The target, a stress-response A/B barrel domain-containing protein from Microbotryomycetes: MSTITHFVAFRYKATTSDAEQHLVGSSFLALQDQCEHPQRGGKYLTVTGGRNNSPEGFAKGFEHAWVVTFASEEDRAYYLDHDPAHLKFKELAGQHIEDLFVFDFEQGVF

The starting binder, a 117-residue nanobody: DVQLVESGGGVVQPGGSLRLSCVASGYTDSRSTFGWYRQAPGKEREKVAHIYGSVGTEYADSAKGRFTISRDESKNTVYLQMNSLRPEDTAAYYCRAFYWSRLRFYWGQGTLVTVSS

Here is the predicted structure of the unmutated complex.
């Protein structure tokens, strides 16, 4: 079973306040607990993430990032397309972000 | 481009029922979300019901227990079943969609609901 890593970074609109950015950031972390598997019940993904603090200056204006891990492609497909907690989160995020970067991979597969 | 077209509004007596429909066309996005909003004369537009996916629903307190939002993805249609209607429900009702792939909200032009004796 290969795990899938789903990397996401957001760049916020100039009009988005610090409080709104924090709400989006913490709401993304909360998906770990709010997203439930459609058959098994219970949690099916993990989320870690935070504010960019890299000193190198290569973030290209992206301010928050998260790593989501799935056990399977089936779990990722459900998350992306059907999970109501995730879909609700997308609506919240969509009010505040101007752009995003998404990159998915399996460990060691090039 | 995306179009949302509402229908099903009309005049009904208190206690009656109406079923609103919102047909989405032009673009489909399986990750979209939908909602119904309403605006009475002289008031701000307010949320009535939201649907996230096929089963994730939320309702305003004024609608809970009386209104049901549902979605038929095969027809790109969202419904609002309104039961036990009251004069306070008189408003223009609007469908709203959020399309993640575009980071954009879309609104229909509205359908008028009048509840009067």
């Amino acid at each position: 079973m290969s795990t899938i890593t789903h990397f996401v970074a957001f760049r916020y609109k100039a009009t988005t306040s610090d409080a709104e950015q924090h709400l989006v950031g913490s709401s993304f972390l909360a998906l770990q607990d709010q997203c439930e598997h459609p058959q098994r019940g219970g949690k099916y993904l993990t989320v870690t993430g935070g504010r960019n603090n890299s000193p190198e200056g290569f973030a290209k204006g992206f301010e928050h990032a998260w790593v989501v891990t799935f056990a399977s492609e089936e779990d990722r497909a459900y998350y992306l397309d059907h999970d109501p907690a995730h879909l609700k989160f997308k609506e919240l995020a969509g009010q505040h972000i101007e752009d995003l970067f998404v990159f998915d991979f399996e460990q060691g597969v090039f | 481009d995306v179009q949302l077209v509402e229908s099903g509004g009309g005049v009904v007596q208190p206690g009656g029922s109406l079923r609103l429909s919102c047909v989405a066309s032009g673009y489909t996005d399986s990750r979209s979300t939908f909602g119904w909003y309403r605006q009475a004369p002289g008031k701000e537009r307010e949320k009535v019901a939201h649907i996230y996916g096929s089963v994730g629903t939320e309702y305003a307190d004024s609608a809970k227990g009386r209104f049901t939002i549902s979605r038929d993805e095969s027809k790109n249609t969202v419904y609002l079943q309104m039961n036990s209607l009251r004069p306070e429900d008189t408003a223009a009702y609007y469908c709203r969609a959020f399309y993640w792939s575009r980071l954009r909200f879309y609104w229909g032009q509205g359908t008028l609901v009048t509840v009067s004796s």

The site lay mainly along a helical stretch of the target from Asp81 to Gln95, with Phe10, Ile97 and Leu100 offering nonpolar surface nearby. The binder's CDR1 and CDR2 loops met the helical part, while CDR3 reached from there onto the nonpolar patch. Numbering is sequential along each chain and follows no antibody scheme. Every structure and outcome here was computed, not measured.

## Mutant 1

Binder arginine 96, which formed a salt bridge with target Glu91, was changed to methionine. Given this mutation, the mutant was expected to bind less well than the parent sequence, meaning the best design so far. Met96 made no lasting contact, and binder Thr33 lost its hydrogen bond to Glu91, suggesting that the positive charge helped organize this region.

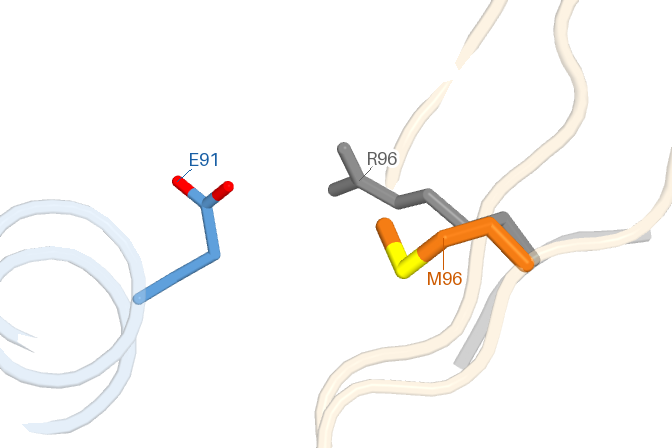
Arginine 96 to methionine beside target Glu91, with the old side chain gray, the new one orange and the target blue. Each close-up shows one of several predicted models, with close polar atoms joined by dashes; the text follows the consensus of the predictions, so the two can differ.

## Mutant 2

The mutations were serine 54 to glutamate, valine 55 to threonine and arginine 104 to serine, all at positions without steady target contact. With these adopted, the target was predicted to be held more tightly, and the mutant became the parent sequence. Glu54 hydrogen-bonded to target His82, Thr55 grazed target Pro84, and Ser104 stayed free. The new bond plausibly helped, though it was not tested alone.

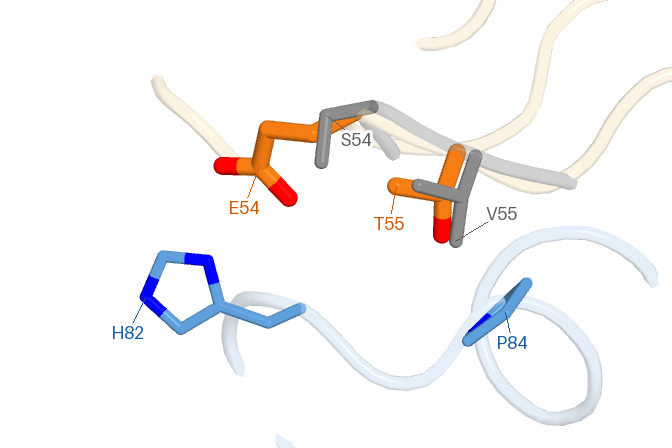
Serine 54 to glutamate and valine 55 to threonine, with target His82 and Pro84.

## Mutant 3

Aspartate 29 to phenylalanine, at a noncontacting position, accompanied glutamate 54 to serine and threonine 55 to valine, which replaced the partners of target His82 and Pro84. Once these were made, the modelled interaction was undermined. None of the new residues engaged the target, consistent with the His82 bond being useful.

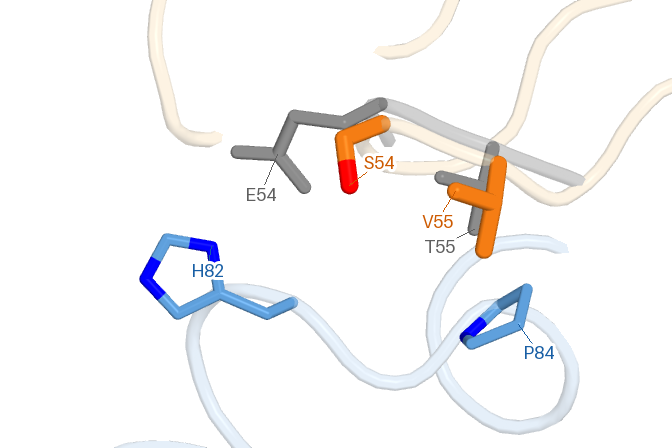
Glutamate 54 to serine and threonine 55 to valine, with target His82 and Pro84.

## Mutant 4

This mutant combined threonine 28 to proline, aspartate 29 to phenylalanine, arginine 31 to lysine and serine 101 to arginine. Only Arg31 had touched the target, lying against Leu80 and salt-bridging Asp81, close to the like-charged Lys90. The mutant was computed to bind more tightly and became the parent sequence. Lys31 kept the salt bridge without crowding Lys90. Reduced repulsion was one possible reason, and a loop stiffened by proline another.

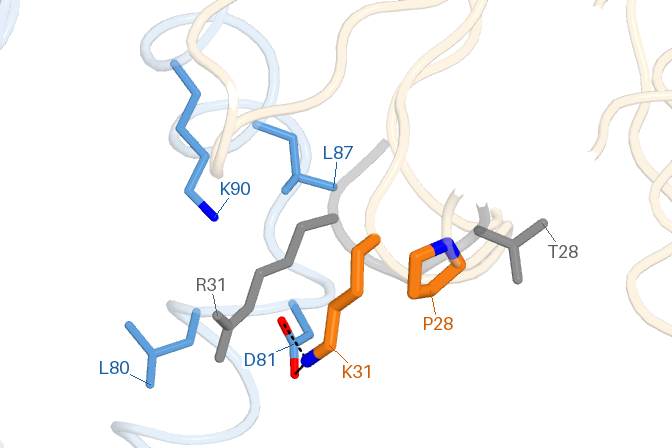
Arginine 31 to lysine and threonine 28 to proline, with target Leu80, Asp81, Leu87 and Lys90.

## Mutant 5

Glycine 53 to glutamate, threonine 55 to isoleucine and glycine 56 to asparagine altered CDR2, where Gly53 had brushed target Leu87 and the others Pro84. If these were made, the prediction ran, binding would be severely compromised. Glu53 hydrogen-bonded to target His82 and Asn56 met Pro84, but binder Lys31 lost target Asp81 and binder Tyr52 lost Pro84. The new contacts apparently displaced more valuable ones.

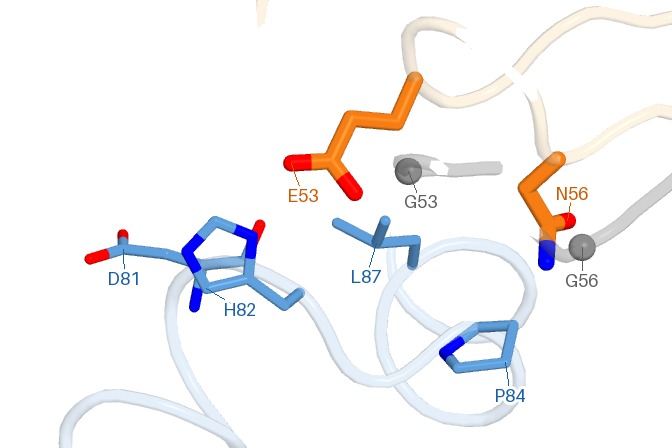
Glycine 53 to glutamate and glycine 56 to asparagine, with target Asp81, His82, Pro84 and Leu87.

## Mutant 6

Phenylalanine 98, which rested on target Lys90, Glu91 and Gly94, was changed to valine. Given this mutation, binding was expected to fall far short of the parent's. Val98 reached only Glu91. Glycine leaves a helix surface open for a flat ring, and valine was probably too short to cover it.

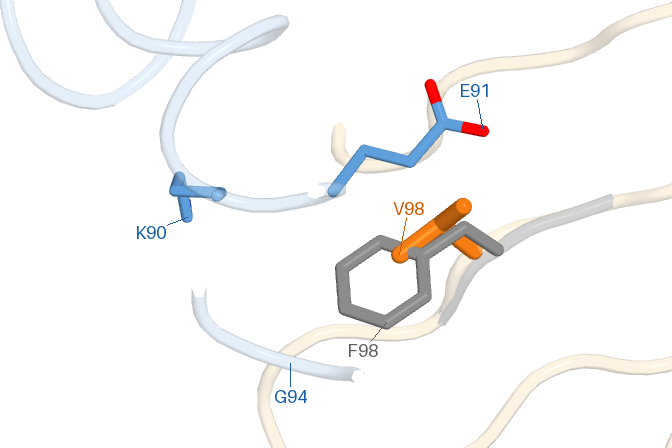
Phenylalanine 98 to valine, with target Lys90, Glu91 and Gly94.

## Mutant 7

Glycine 53, in slight contact with target Leu87, was changed to alanine. With this adopted, the predicted hold on the target was much weaker. The binder shifted, its Glu54 losing target His82 and its Trp100 losing target Phe10. Position 53 seemingly needed glycine's small size or backbone freedom.

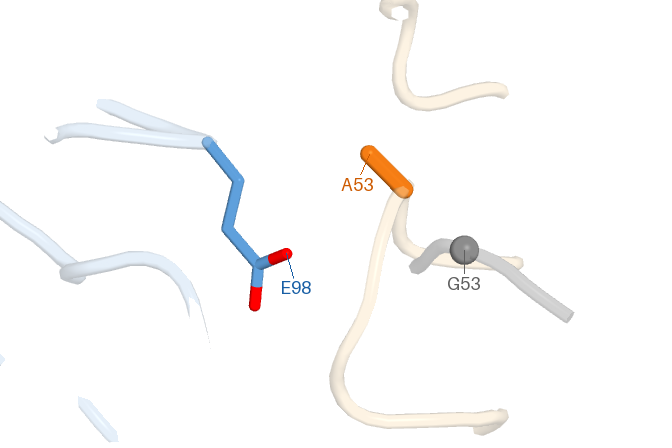
Glycine 53 to alanine, with target Glu98 and the old binder laid onto the new pose.

## Mutant 8

Arginine 102, which had no regular target partner, was changed to alanine. Once this was made, the computed interaction was roughly preserved, and the parent sequence was retained. Ala102 also made no contact, so this side chain probably mattered little.

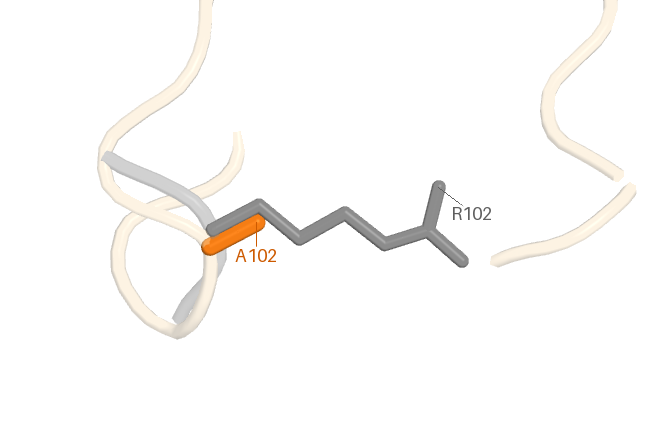
Arginine 102 to alanine, with no target residue close enough to draw.

## Mutant 9

The mutations were threonine 33 to methionine, phenylalanine 34 to asparagine, tryptophan 100 to leucine and leucine 103 to arginine. On the target, Thr33 had contacted Leu87 and Glu91, which Phe34 grazed. Trp100 had spanned target Phe10, Lys90, Ala93, Ile97 and Leu100, sharing the last two with binder Leu103. This mutant was predicted to bind far less tightly. No reliable pose emerged; disrupted nonpolar packing was one likely contributor.

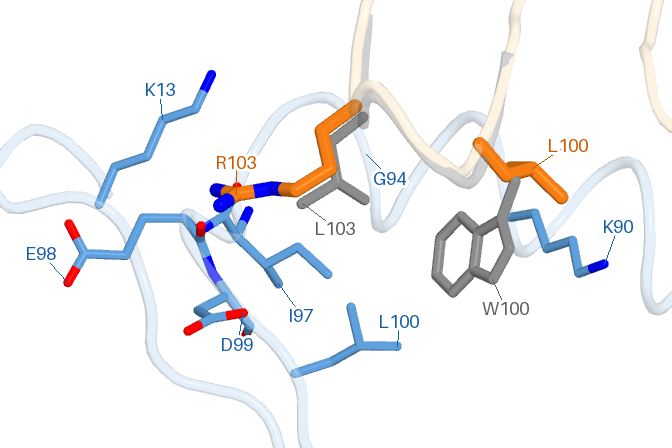
Tryptophan 100 to leucine and leucine 103 to arginine, overlaid on the parent's pose near target Lys90, Ile97 and Leu100.

## Mutant 10

Tyrosine 52 to leucine came with glutamate 58 to valine and tryptophan 100 to asparagine. Tyr52 had covered target Pro84, Leu87, Lys88 and Glu91, Glu58 had salt-bridged Lys88, and Trp100 had occupied the nonpolar patch. If these were made, binding was expected to be badly compromised. The binder could not be placed with confidence, perhaps because both CDR2 and CDR3 lost anchors.

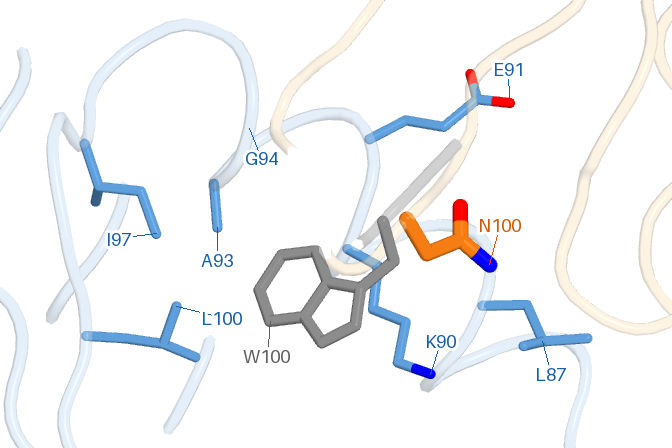
Tryptophan 100 to asparagine, overlaid on the parent's pose near target Lys90, Ala93, Ile97 and Leu100.

## Mutant 11

This mutant carried threonine 33 to asparagine, glutamate 54 to glutamine, glutamate 58 to asparagine and phenylalanine 105 to aspartate. Their respective target partners had been Leu87 and Glu91; His82; Lys88; and Glu91 and Gln95. Given these mutations, predicted binding fell far below the parent's. Asn33 hydrogen-bonded to Glu91 and the Leu87 backbone, but the His82 bond, Lys88 salt bridge and ring contacts disappeared, probably outweighing any gain.

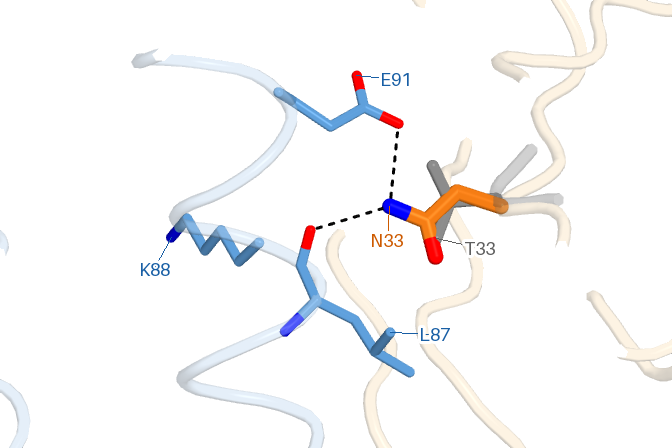
Threonine 33 to asparagine, with target Leu87, Lys88 and Glu91.

## Mutant 12

Serine 32, which lacked steady target contact, was changed to leucine. With this adopted, the target was predicted to be held more tightly, and the mutant became the parent sequence. Leu32 did not engage the target either, so the contacts left the gain unexplained.

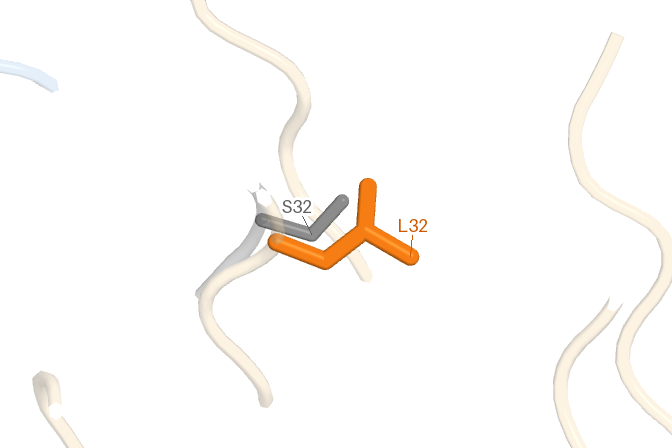
Serine 32 to leucine, with no target residue near enough to show.

## Mutant 13

The mutations were tyrosine 52 to arginine, arginine 96 to lysine and leucine 103 to isoleucine. Tyr52 had lain along the target helix, Arg96 had paired with its Glu91, and Leu103 had touched target Ile97 and Leu100. Once these were made, the modelled interaction was greatly undermined, leaving no trustworthy pose. Arginine near target Lys88 may have been repelled, although the conservative mutations could also have contributed.

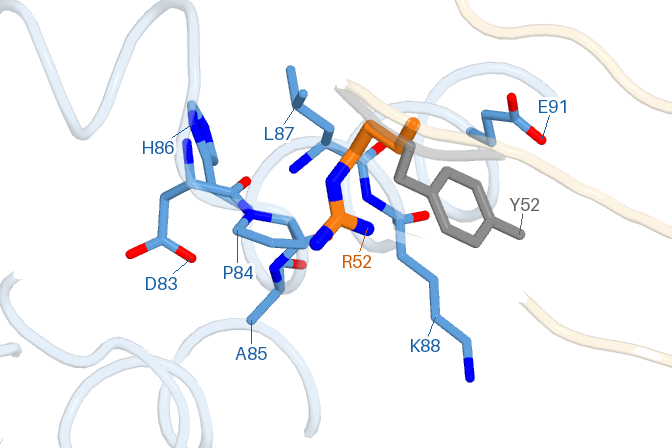
Tyrosine 52 to arginine, overlaid on the parent's pose near target Pro84, Leu87, Lys88 and Glu91.

## Mutant 14

Phenylalanine 34 to tyrosine and glycine 56 to aspartate changed residues skimming target Glu91 and Pro84, while tryptophan 100 to leucine changed the ring on the nonpolar patch. The mutant was computed to bind much less tightly. Its placement was uncertain. Leucine, though hydrophobic, may have lacked tryptophan's reach, but that effect was not isolated.

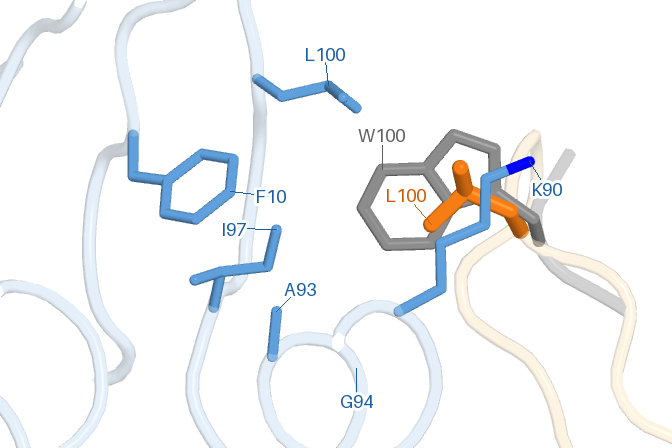
Tryptophan 100 to leucine, with target Phe10, Lys90, Ala93, Gly94, Ile97 and Leu100.

## Mutant 15

Phenylalanine 98, lying over target Lys90, Glu91 and Gly94, was changed to leucine. If this were made, the prediction indicated, binding would be compromised. Leu98 kept Lys90 and Glu91 but missed Gly94. Its longer reach probably explained why the penalty was milder than valine's.

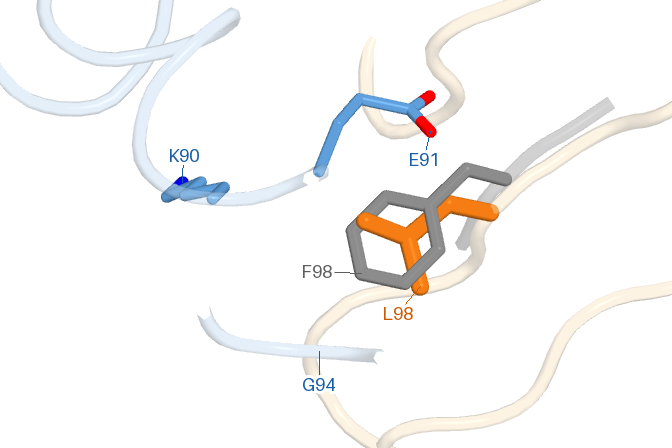
Phenylalanine 98 to leucine, with target Lys90, Glu91 and Gly94.

## Mutant 16

Phenylalanine 98 to alanine replaced the same ring over target Lys90, Glu91 and Gly94. Given this mutation, the mutant was expected to fall far short of the parent in binding. No dependable pose was found, and a methyl group presumably covered too little of the helix.

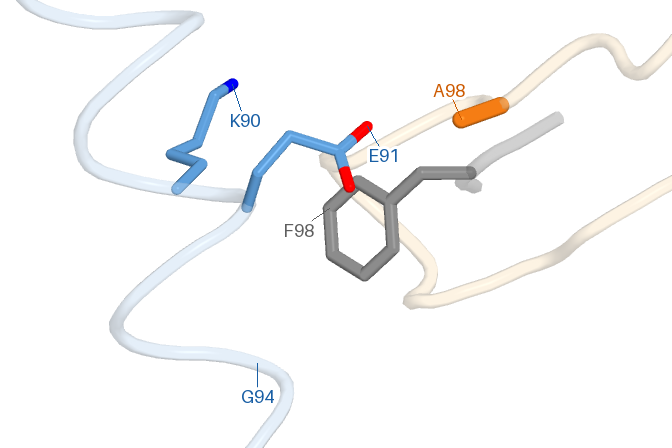
Phenylalanine 98 to alanine, with target Lys90, Glu91 and Gly94.

## Mutant 17

Tyrosine 52 to proline, glycine 56 to alanine and leucine 103 to lysine replaced, respectively, residues meeting the target helix, its Pro84, and target Ile97 and Leu100. With these adopted, the predicted hold was far weaker. Pro52 touched only target Lys88, Ala56 met Pro84, and Lys103 kept only Ile97. Binder His50 gained contacts with target Lys88 and Glu91, apparently too little to offset the lost packing.

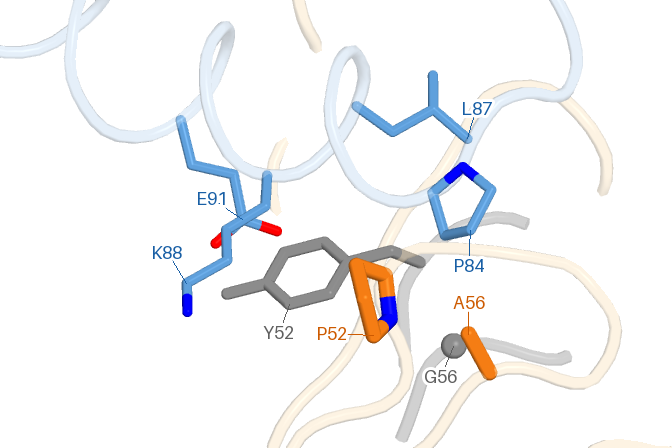
Tyrosine 52 to proline and glycine 56 to alanine, with target Pro84, Leu87, Lys88 and Glu91.

## Mutant 18

Tyrosine 52, which covered target Pro84, Leu87, Lys88 and Glu91, was changed to glycine. Once this was made, the computed interaction was severely undermined. No convincing pose remained, and this single mutation suggested that the ring anchored CDR2.

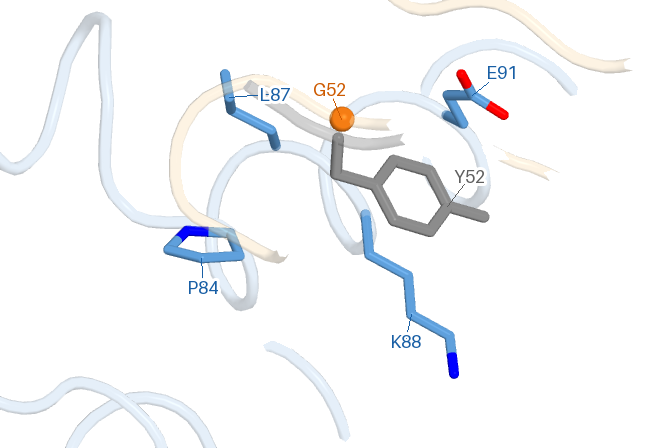
Tyrosine 52 to glycine, overlaid on the parent's pose near target Pro84, Leu87, Lys88 and Glu91.

## Mutant 19

The mutations were tyrosine 52 to glutamine, tryptophan 100 to valine and phenylalanine 105 to tyrosine. The old rings had met the target's helix, its nonpolar patch, and its Glu91 and Gln95, respectively. This mutant was predicted to bind far less tightly. It could not be positioned reliably, plausibly because two broad aromatic surfaces were gone.

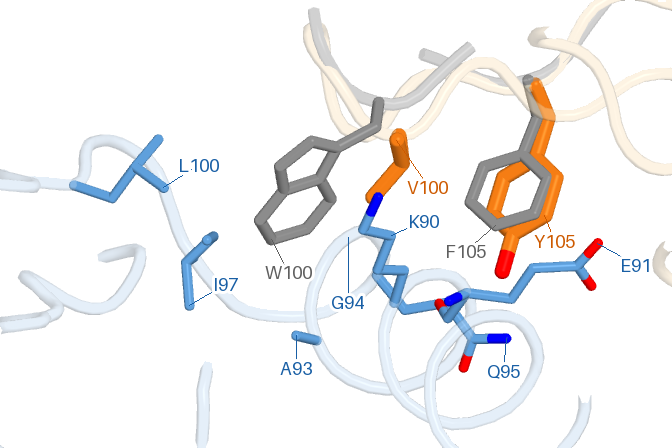
Tryptophan 100 to valine and phenylalanine 105 to tyrosine, overlaid on the parent's pose near target Glu91, Gln95, Ile97 and Leu100.

## The resulting design

The best design was mutant 12, predicted to bind far better than the start, with a confidently modelled interface: DVQLVESGGGVVQPGGSLRLSCVASGYPFSKLTFGWYRQAPGKEREKVAHIYGETGTEYADSAKGRFTISRDESKNTVYLQMNSLRPEDTAAYYCRAFYWRRLSFYWGQGTLVTVSS

It carried Glu54, Thr55 and Ser104 from mutant 2, Pro28, Phe29, Lys31 and Arg101 from mutant 4, and its own Leu32.

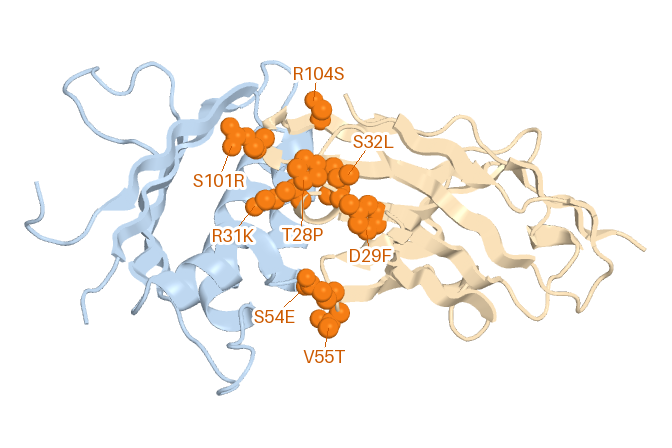
The final complex, with the target pale blue, the binder pale orange and side chains differing from the start as orange spheres.

The predictions favored a binder built around large aromatic side chains: Tyr52 along the target helix, Phe98 over target Gly94, and Trp100 on the nonpolar patch, flanked by the hydrophobic Leu103 and Phe105. Single mutations supported Tyr52 and Phe98, whereas the others were changed only in combinations.

Around this core, they favored complementary polar partners: binder Arg96 and Thr33 for target Glu91, binder Lys31 for target Asp81, and binder Glu54 and Glu58 for target His82 and Lys88. They disfavored shrinking the rings, neutralizing the salt bridges or enlarging binder Gly53, even where new contacts formed in exchange.